Side-chain swaps in a minibinder against a fish bulb-type lectin domain

The target, a bulb-type lectin domain-containing protein from Percomorphaceae (possibly just one domain of it): MSKSFISTNQELRRGDSLVSNNGDCKAVFQDDGNFVLYMLIPVSKWIPVWASNTVGPNPYRLILQADTNLVIYDKTYNPVWASGNYDPKGGHQRMRLTLTDDAKLQVEDDAKPIWCNGCRL

The starting 85-residue minibinder: NPYGYDFDELQKEVLKKIKKNLIKLINMDSSSKKRKRLVREKIRAVKKIYRVFKHLFEYGQISEKQFKAFENKYYIYLKQLKKLQ

A model of the two together, with the target as the first chain:
């Protein structure tokens, strides 16, 4: 799986990743349950630069939701982590979770960034 | 510790490799087409390394003191690489 984004209601599961278009960044939903953003340093070494901090047996799927929230769930759909953006009206059908070439992991609503992994919008 | 990374050790490793590459380039024939190509490649690589450390600093993963220590050595090595162009 070598794409740089997922869209509304799509998910990542353990072992899945996003890779930036230039190949210098990856965001990995790891088998240990953590979701970790890495940057490639040019000695073939991946450096972690952000994480959801969800190490454990329970985290199972990451979903980009139509209410604009990005949520990691366990197998029974109990949330274990969330980006915290939330539109109670829902219905946002043109969203992406995108990993950019400059190591931004961001939620875009109709191509406009609305959340980022600690970066400024 | 969500990813348990030692950034001080990373910095030491990276700076050591930059210095080693610089010494190798200095010892190559200065008129060589291969050397000129490698010098450009190493300048680009060193700049990519800088962007990673700047990202770590901007996102609060390393202190200003740690970043400035790296940045000072970065500019020294970049200047030395550019002299080989």
């Amino acid at each position: 799986m070598s794409k740089s984004f997922i869209s509304t209601n799509q998910e990542l599961r353990r072992g899945d990743s996003l890779v930036s278009n230039n190949g210098d960044c990856k965001a990995v939903f790891q088998d240990d349950g953590n979701f970790v953003l890495y940057m490639l340093i040019p000695v073939s070494k991946w450096i972690p630069v952000w994480a959801s901090n969800t190490v454990g047996p329970n985290p199972y799927r990451l979903i980009l939701q139509a209410d604009t929230n990005l949520v990691i769930y366990d197998k029974t759909y109990n949330p274990v982590w969330a980006s915290g953006n939330y539109d109670p009206k829902g219905g946002h059908q043109r969203m992406r979770l995108t990993l950019t070439d400059d190591a931004k992991l961001q939620v875009e609503d109709d191509a406009k960034p609305i959340w980022c992994n600690g970066c400024r919008l | 510790n969500p990813y348990g990374y030692d950034f001080d050790e990373l910095q030491k490793e990276v700076l050591k490799k930059i210095k080693k590459n610089l010494i190798k380039l200095i010892n190559m024939d200065s008129s060589s087409k291969k050397r000129k190509r490698l010098v450009r490649e190493k300048i680009r690589a060193v700049k990519k390394i800088y962007r990673v450390f700047k990202h770590l600093f901007e996102y609060g993963q390393i202190s200003e003191k740690q970043f400035k220590a790296f940045e000072n050595k970065y500019y020294i090595y970049l200047k030395q690489l550019k002299k080989l162009q």

The site centered on target strands carrying M39, I41, K45 and the stretch from I47 to A51. Around them lay A103 and loop residues D24, P42, V43, D102 and N117 to C119. The binder met this surface with its N-terminal loop and two helices. All structures and binding effects here came from calculation, with nothing measured. Each candidate was a single swap in the parent, meaning the best design up to that point.

Y59L, in the binder's second helix, underperformed in silico. The tyrosine had rested on target G118 and C119, whereas leucine only grazed target V49. Binder Q61 gained a hydrogen bond to the V49 backbone, but binder H55 lost its bond to the backbone of target A103. The shorter side chain apparently covered this patch less well.

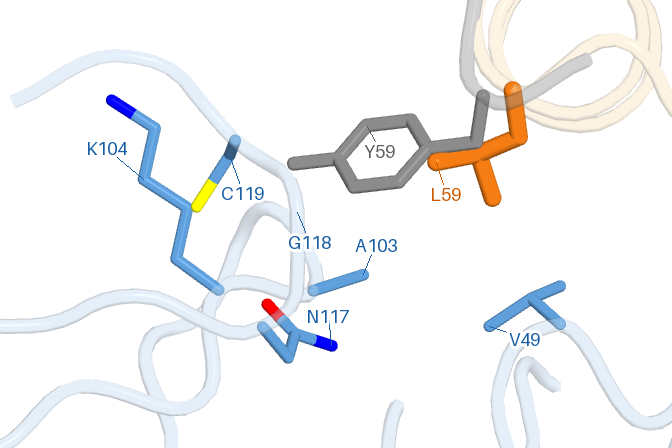
Y59L near target V49, G118 and C119, with the old side chain gray, the new one orange and target residues blue. In every panel, a dashed line is a polar contact in that particular model; the discussion ignores those that don't recur across predictions.

Y3N, in the N-terminal loop, gave a better predicted binder and became the parent. The ring had lain against target P48, W50 and A51, while asparagine just brushed P48 and A51. Less contact does not explain a gain, though a small polar residue may suit this loop better.

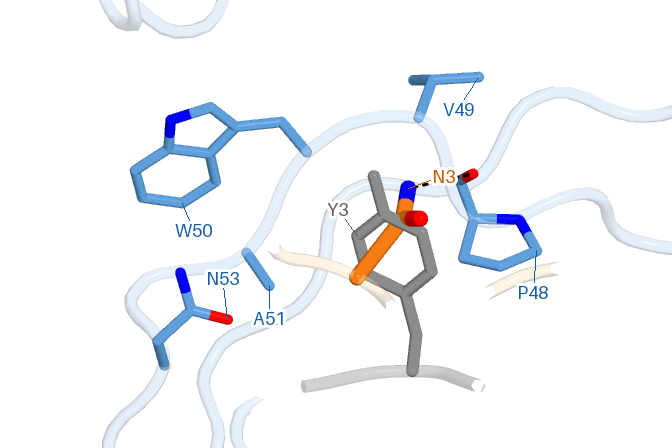
Y3N beside target P48, W50 and A51.

With I49T in the second helix, the modelled interface was about as good as before, so the parent stayed. Threonine gave up most of isoleucine's packing on target I41 and P42. Binder L10 picked up contact with I41, which may have compensated.

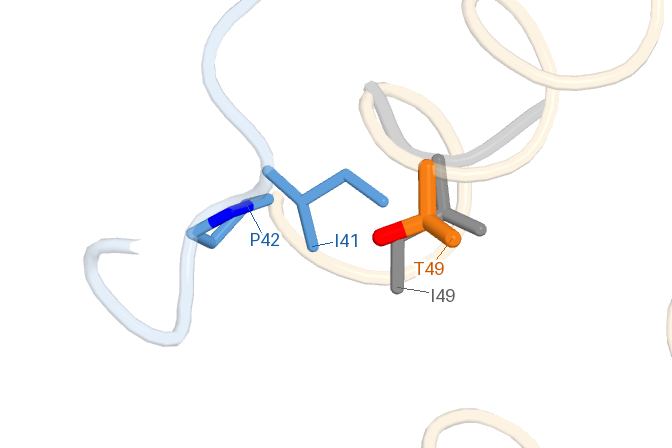
I49T beside target I41 and P42.

The calculation disfavored L56Y, also in the second helix. Tyrosine kept leucine's contact with target V49 and added a hydrogen bond to the backbone of target P48, while binder Y59 gained one to target N117. Those additions do not account for the result; perhaps the ring was too bulky here.

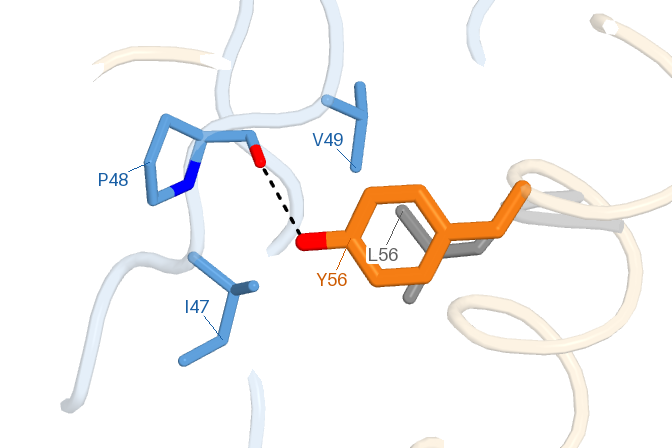
L56Y near target I47, P48 and V49.

F7Y, in the first helix, outperformed the parent in silico and was carried forward alongside Y3N. Phenylalanine had only skimmed target I47 and P48. The added hydroxyl formed a hydrogen bond to the P48 backbone, which plausibly anchored the ring and outweighed the loss of binder I49's packing on target P42.

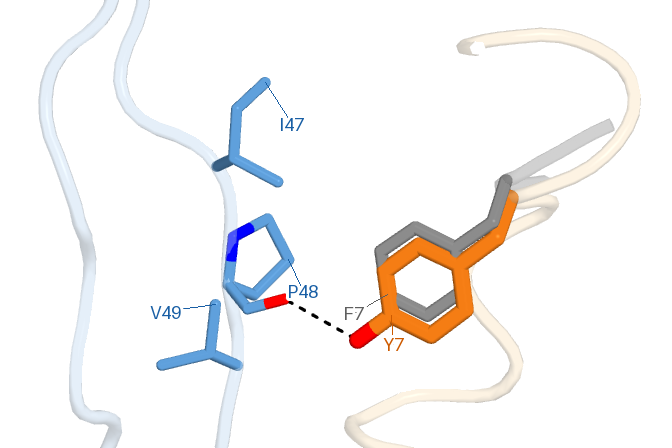
F7Y near target I47, P48 and V49.

K48N made a poorer predicted binder. From the second helix, lysine had both leaned on target P42 and formed a salt bridge with target D24. The shorter, neutral asparagine kept only the P42 contact, pointing to the charge pair as the useful part.

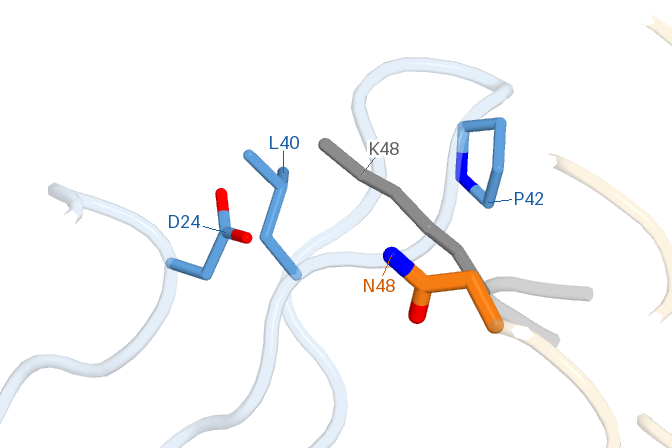
K48N among target D24, L40 and P42.

The modelled interface deteriorated with Y59N. In this parent, tyrosine covered target N117, G118 and C119, and asparagine hardly reached them. Glycine leaves its backbone exposed, offering a surface that a broad side chain can probably cover better than a small polar one.

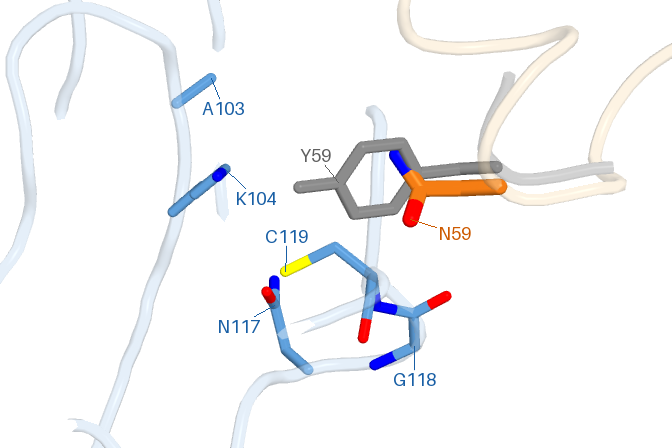
Y59N facing target N117, G118 and C119.

Y59T was likewise disfavored by the calculation. Of tyrosine's contacts with that target loop, threonine retained just a faint touch on G118, again suggesting too little reach.

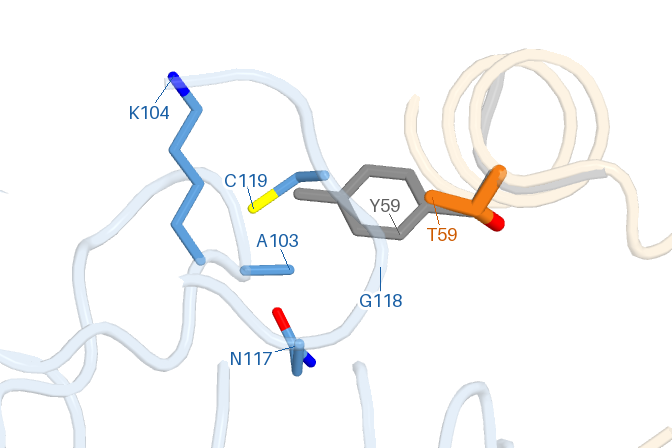
Y59T facing the target loop from N117 to C119.

A45S made no real difference in silico and was not kept. This second-helix position sat against target P42 as either alanine or serine, so the extra hydroxyl seemed tolerated without adding anything.

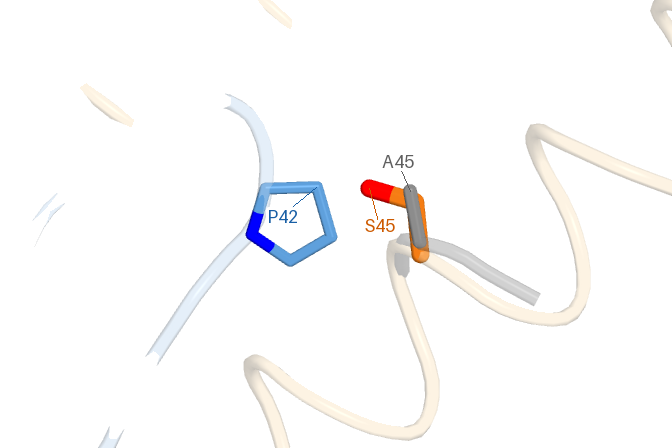
A45S next to target P42.

E13N, in the first helix, left predicted binding about level. Glutamate had formed a salt bridge with target K45, while asparagine had no lasting target contact, and binder Y5 also came off target I47. That bridge appeared to be worth little, as is common for charge pairs exposed to water.

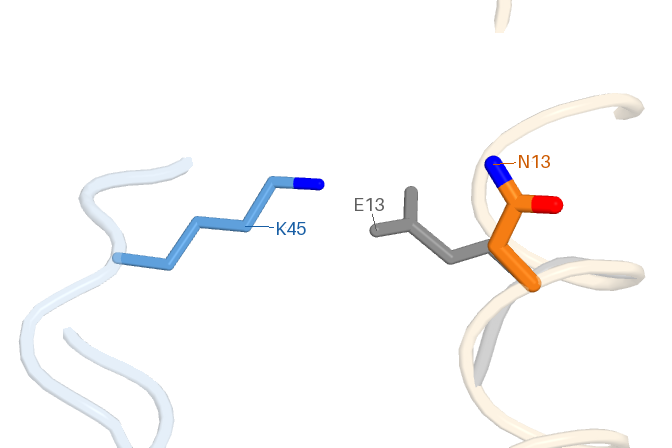
E13N near target K45.

L10P underperformed in silico. Proline still touched target I47, as leucine had, but the neighbors shifted: binder Y5 and V52 lost I47, binder Y7 gained it, and binder I49 regained target P42. Proline lacks the backbone NH used in helical hydrogen bonding, so it may have distorted the first helix.

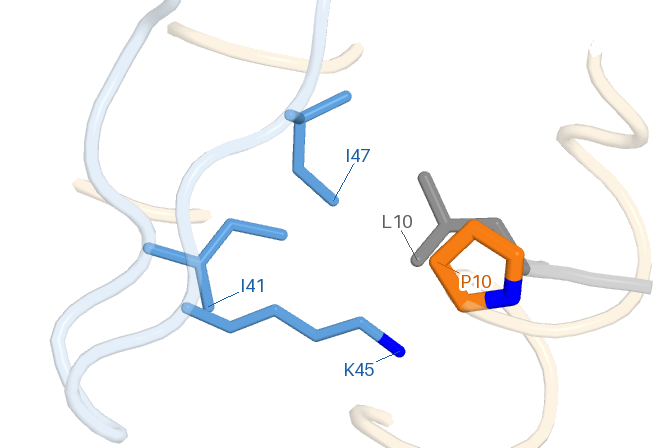
L10P near target I41, K45 and I47.

L56F produced a far poorer predicted binder. The ring kept leucine's contact with target V49 and extended onto target I47, which binder V52 no longer packed against. Elsewhere, binder K17 gained target V43, I49 gained target P42, and Q61 bonded to the V49 backbone, yet the design fared badly. With both aromatics disfavored at 56, crowding seemed a reasonable explanation.

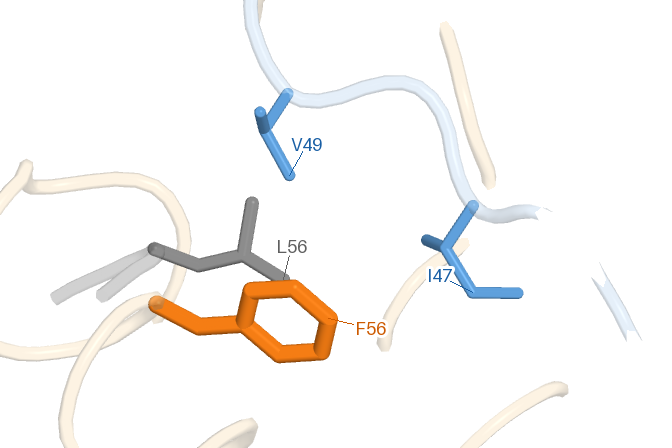
L56F beside target I47 and V49.

Y59L, tried again with N3 and Y7 in place, came out about even in the calculation and was not adopted. Leucine lost tyrosine's contact with target N117 but this time packed on V49, G118 and C119. Binder N3 and Y5 gained hydrogen bonds to target Y38 and K45, respectively, and binder I49 contacted target P42. Leucine thus seemed adequate when the rest of the binder let it reach the loop.

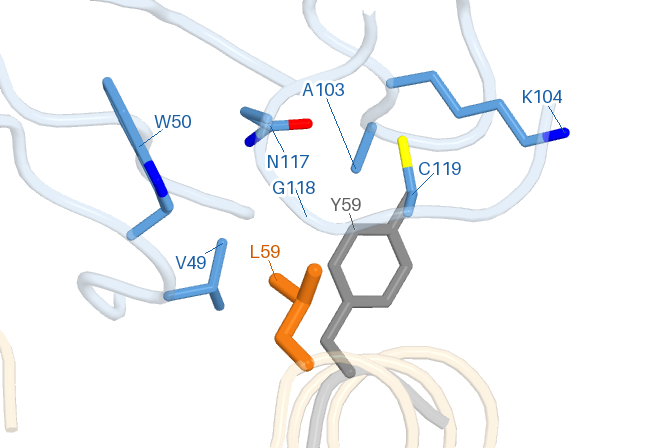
Y59L near target V49, G118 and C119.

E13R neither outperformed nor underperformed in silico. It replaced the salt bridge to target K45 with a positive charge close to that lysine, and binder Y5 lost target I47. Tolerance of even a reversed charge strengthened the inference that position 13 contributed little.

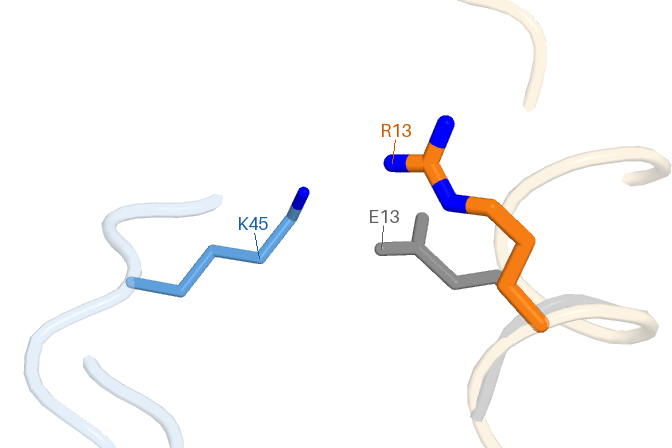
E13R near target K45.

With K48H, the modelled interface deteriorated. Histidine stayed on target P42 and hydrogen bonded to the backbone of target L40, but the D24 salt bridge was gone. Binder I49 gained P42 while V52 lost target I47. Both replacements at 48 had dropped that bridge and fared worse, so it probably mattered.

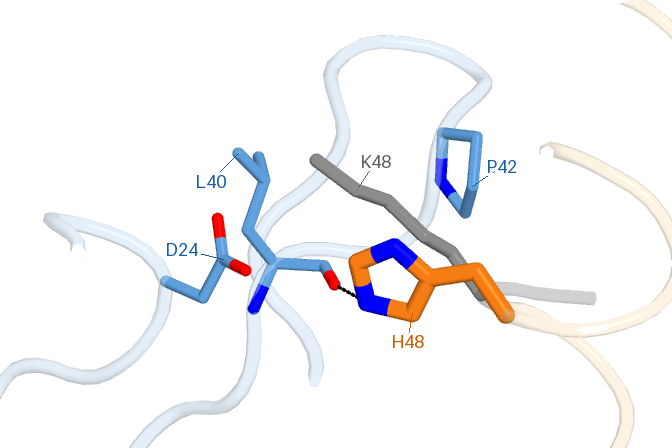
K48H among target D24, L40 and P42.

H55K, in the second helix, was favored by the calculation and joined the parent. Histidine had packed on target M39, V49 and A103 and bonded to the A103 backbone. Lysine kept the M39 and A103 packing and bonded to the backbone of target D102 instead. Binder Y59 now also lay on target V49 and W50, and binder N3 bonded to target Y38, although binder P2 lost V49. The flexible lysine may have both reached a better partner and freed room for Y59.

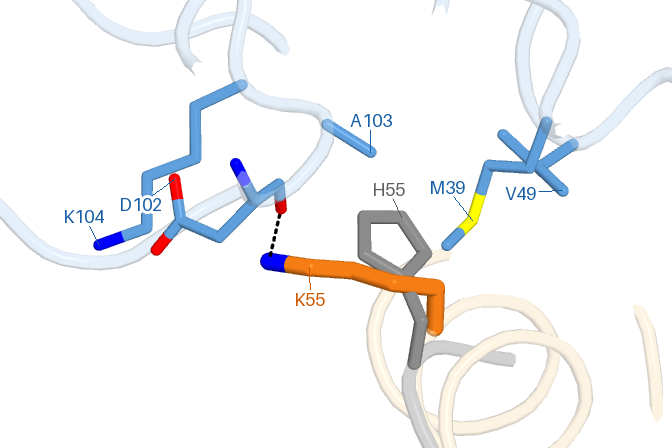
H55K near target M39, V49, D102 and A103.

Y59F was a comparable predicted binder, and tyrosine was retained. In this parent, tyrosine packed on target V49, W50 and N117 to C119, with hydrogen bonds to N117 and the A103 backbone. Phenylalanine lost those bonds and the C119 contact but added target L37. Hydrophobic coverage therefore looked more important than the hydroxyl.

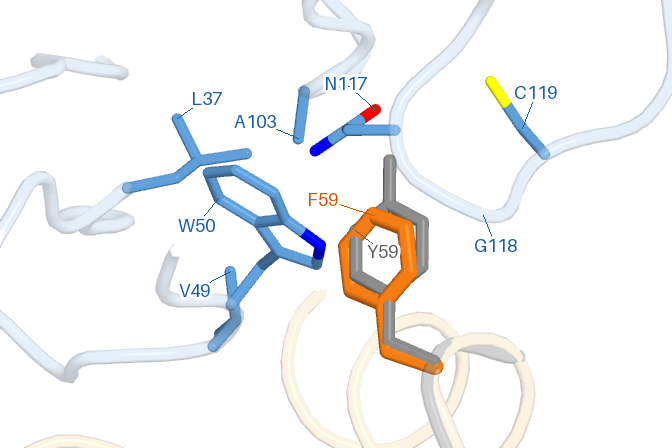
Y59F among target L37, V49, W50, A103 and N117 to C119.

L10W left the modelled interface no better or worse to speak of. Tryptophan spanned target I41 as well as leucine's partner I47, but binder V52 lost I41 and binder E13 lost its bridge to target K45. The larger ring seemed mostly to redistribute the packing.

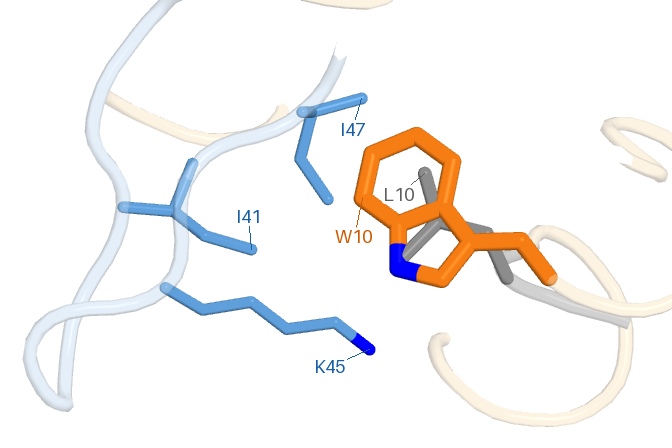
L10W near target I41, K45 and I47.

K17R, in the first helix, was also neutral in silico. Lysine and arginine each made only glancing contact with target V43, so the exchange of positive side chains had little to act on.

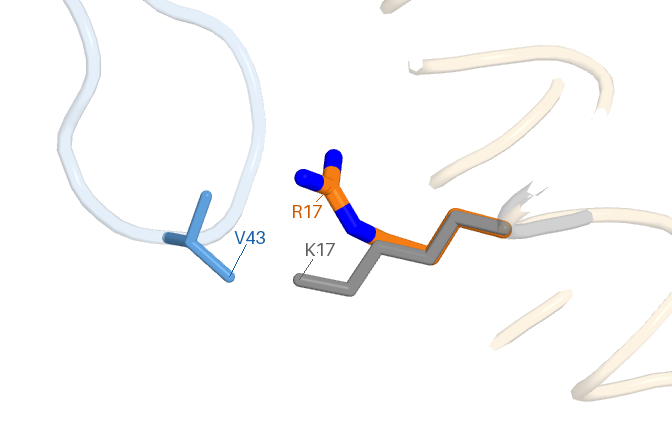
K17R near target V43.

The best design overall carried Y3N, F7Y and H55K. It was a far better predicted binder than the start, and its interface was modelled with confidence.

Its sequence: NPNGYDYDELQKEVLKKIKKNLIKLINMDSSSKKRKRLVREKIRAVKKIYRVFKKLFEYGQISEKQFKAFENKYYIYLKQLKKLQ

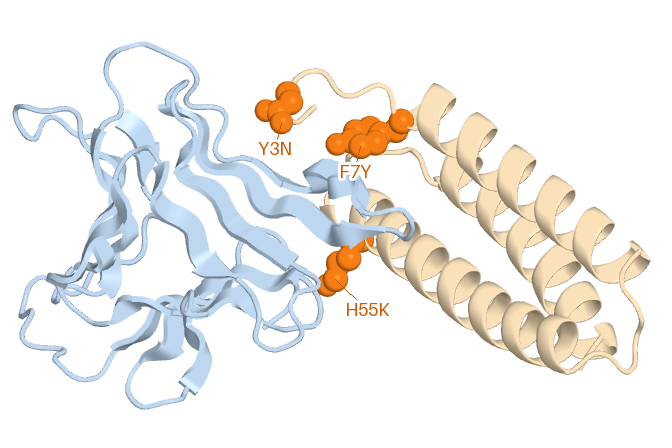
The whole final complex, with the target pale blue, the binder pale orange and the side chains that differ from the start as orange spheres.

For this target, the predictions favor hydrophobic packing along the exposed strands, secured by well-placed polar groups. Binder L10, I49, V52 and L56 covered target M39, I41, I47 and V49. Position 56 did best as leucine and should avoid aromatic rings, while position 10 accepted tryptophan but not proline. Position 59 suited a large hydrophobic side chain reaching target V49, W50 and the N117 to C119 loop. Tyrosine or phenylalanine served there, leucine did so in only one background, and small polar residues were disfavored.

Among polar groups, the predictions favor tyrosine at binder 7 for the target P48 backbone, lysine at 55 for the D102 backbone, and lysine at 48 for its salt bridge to D24. They also prefer asparagine over tyrosine at 3, where it ended up bonded to target Y38. Binder positions 13, 17, 45 and 49 tolerated the swaps tried. An extra contact alone was a poor guide, since several candidates gained hydrogen bonds and still underperformed in silico.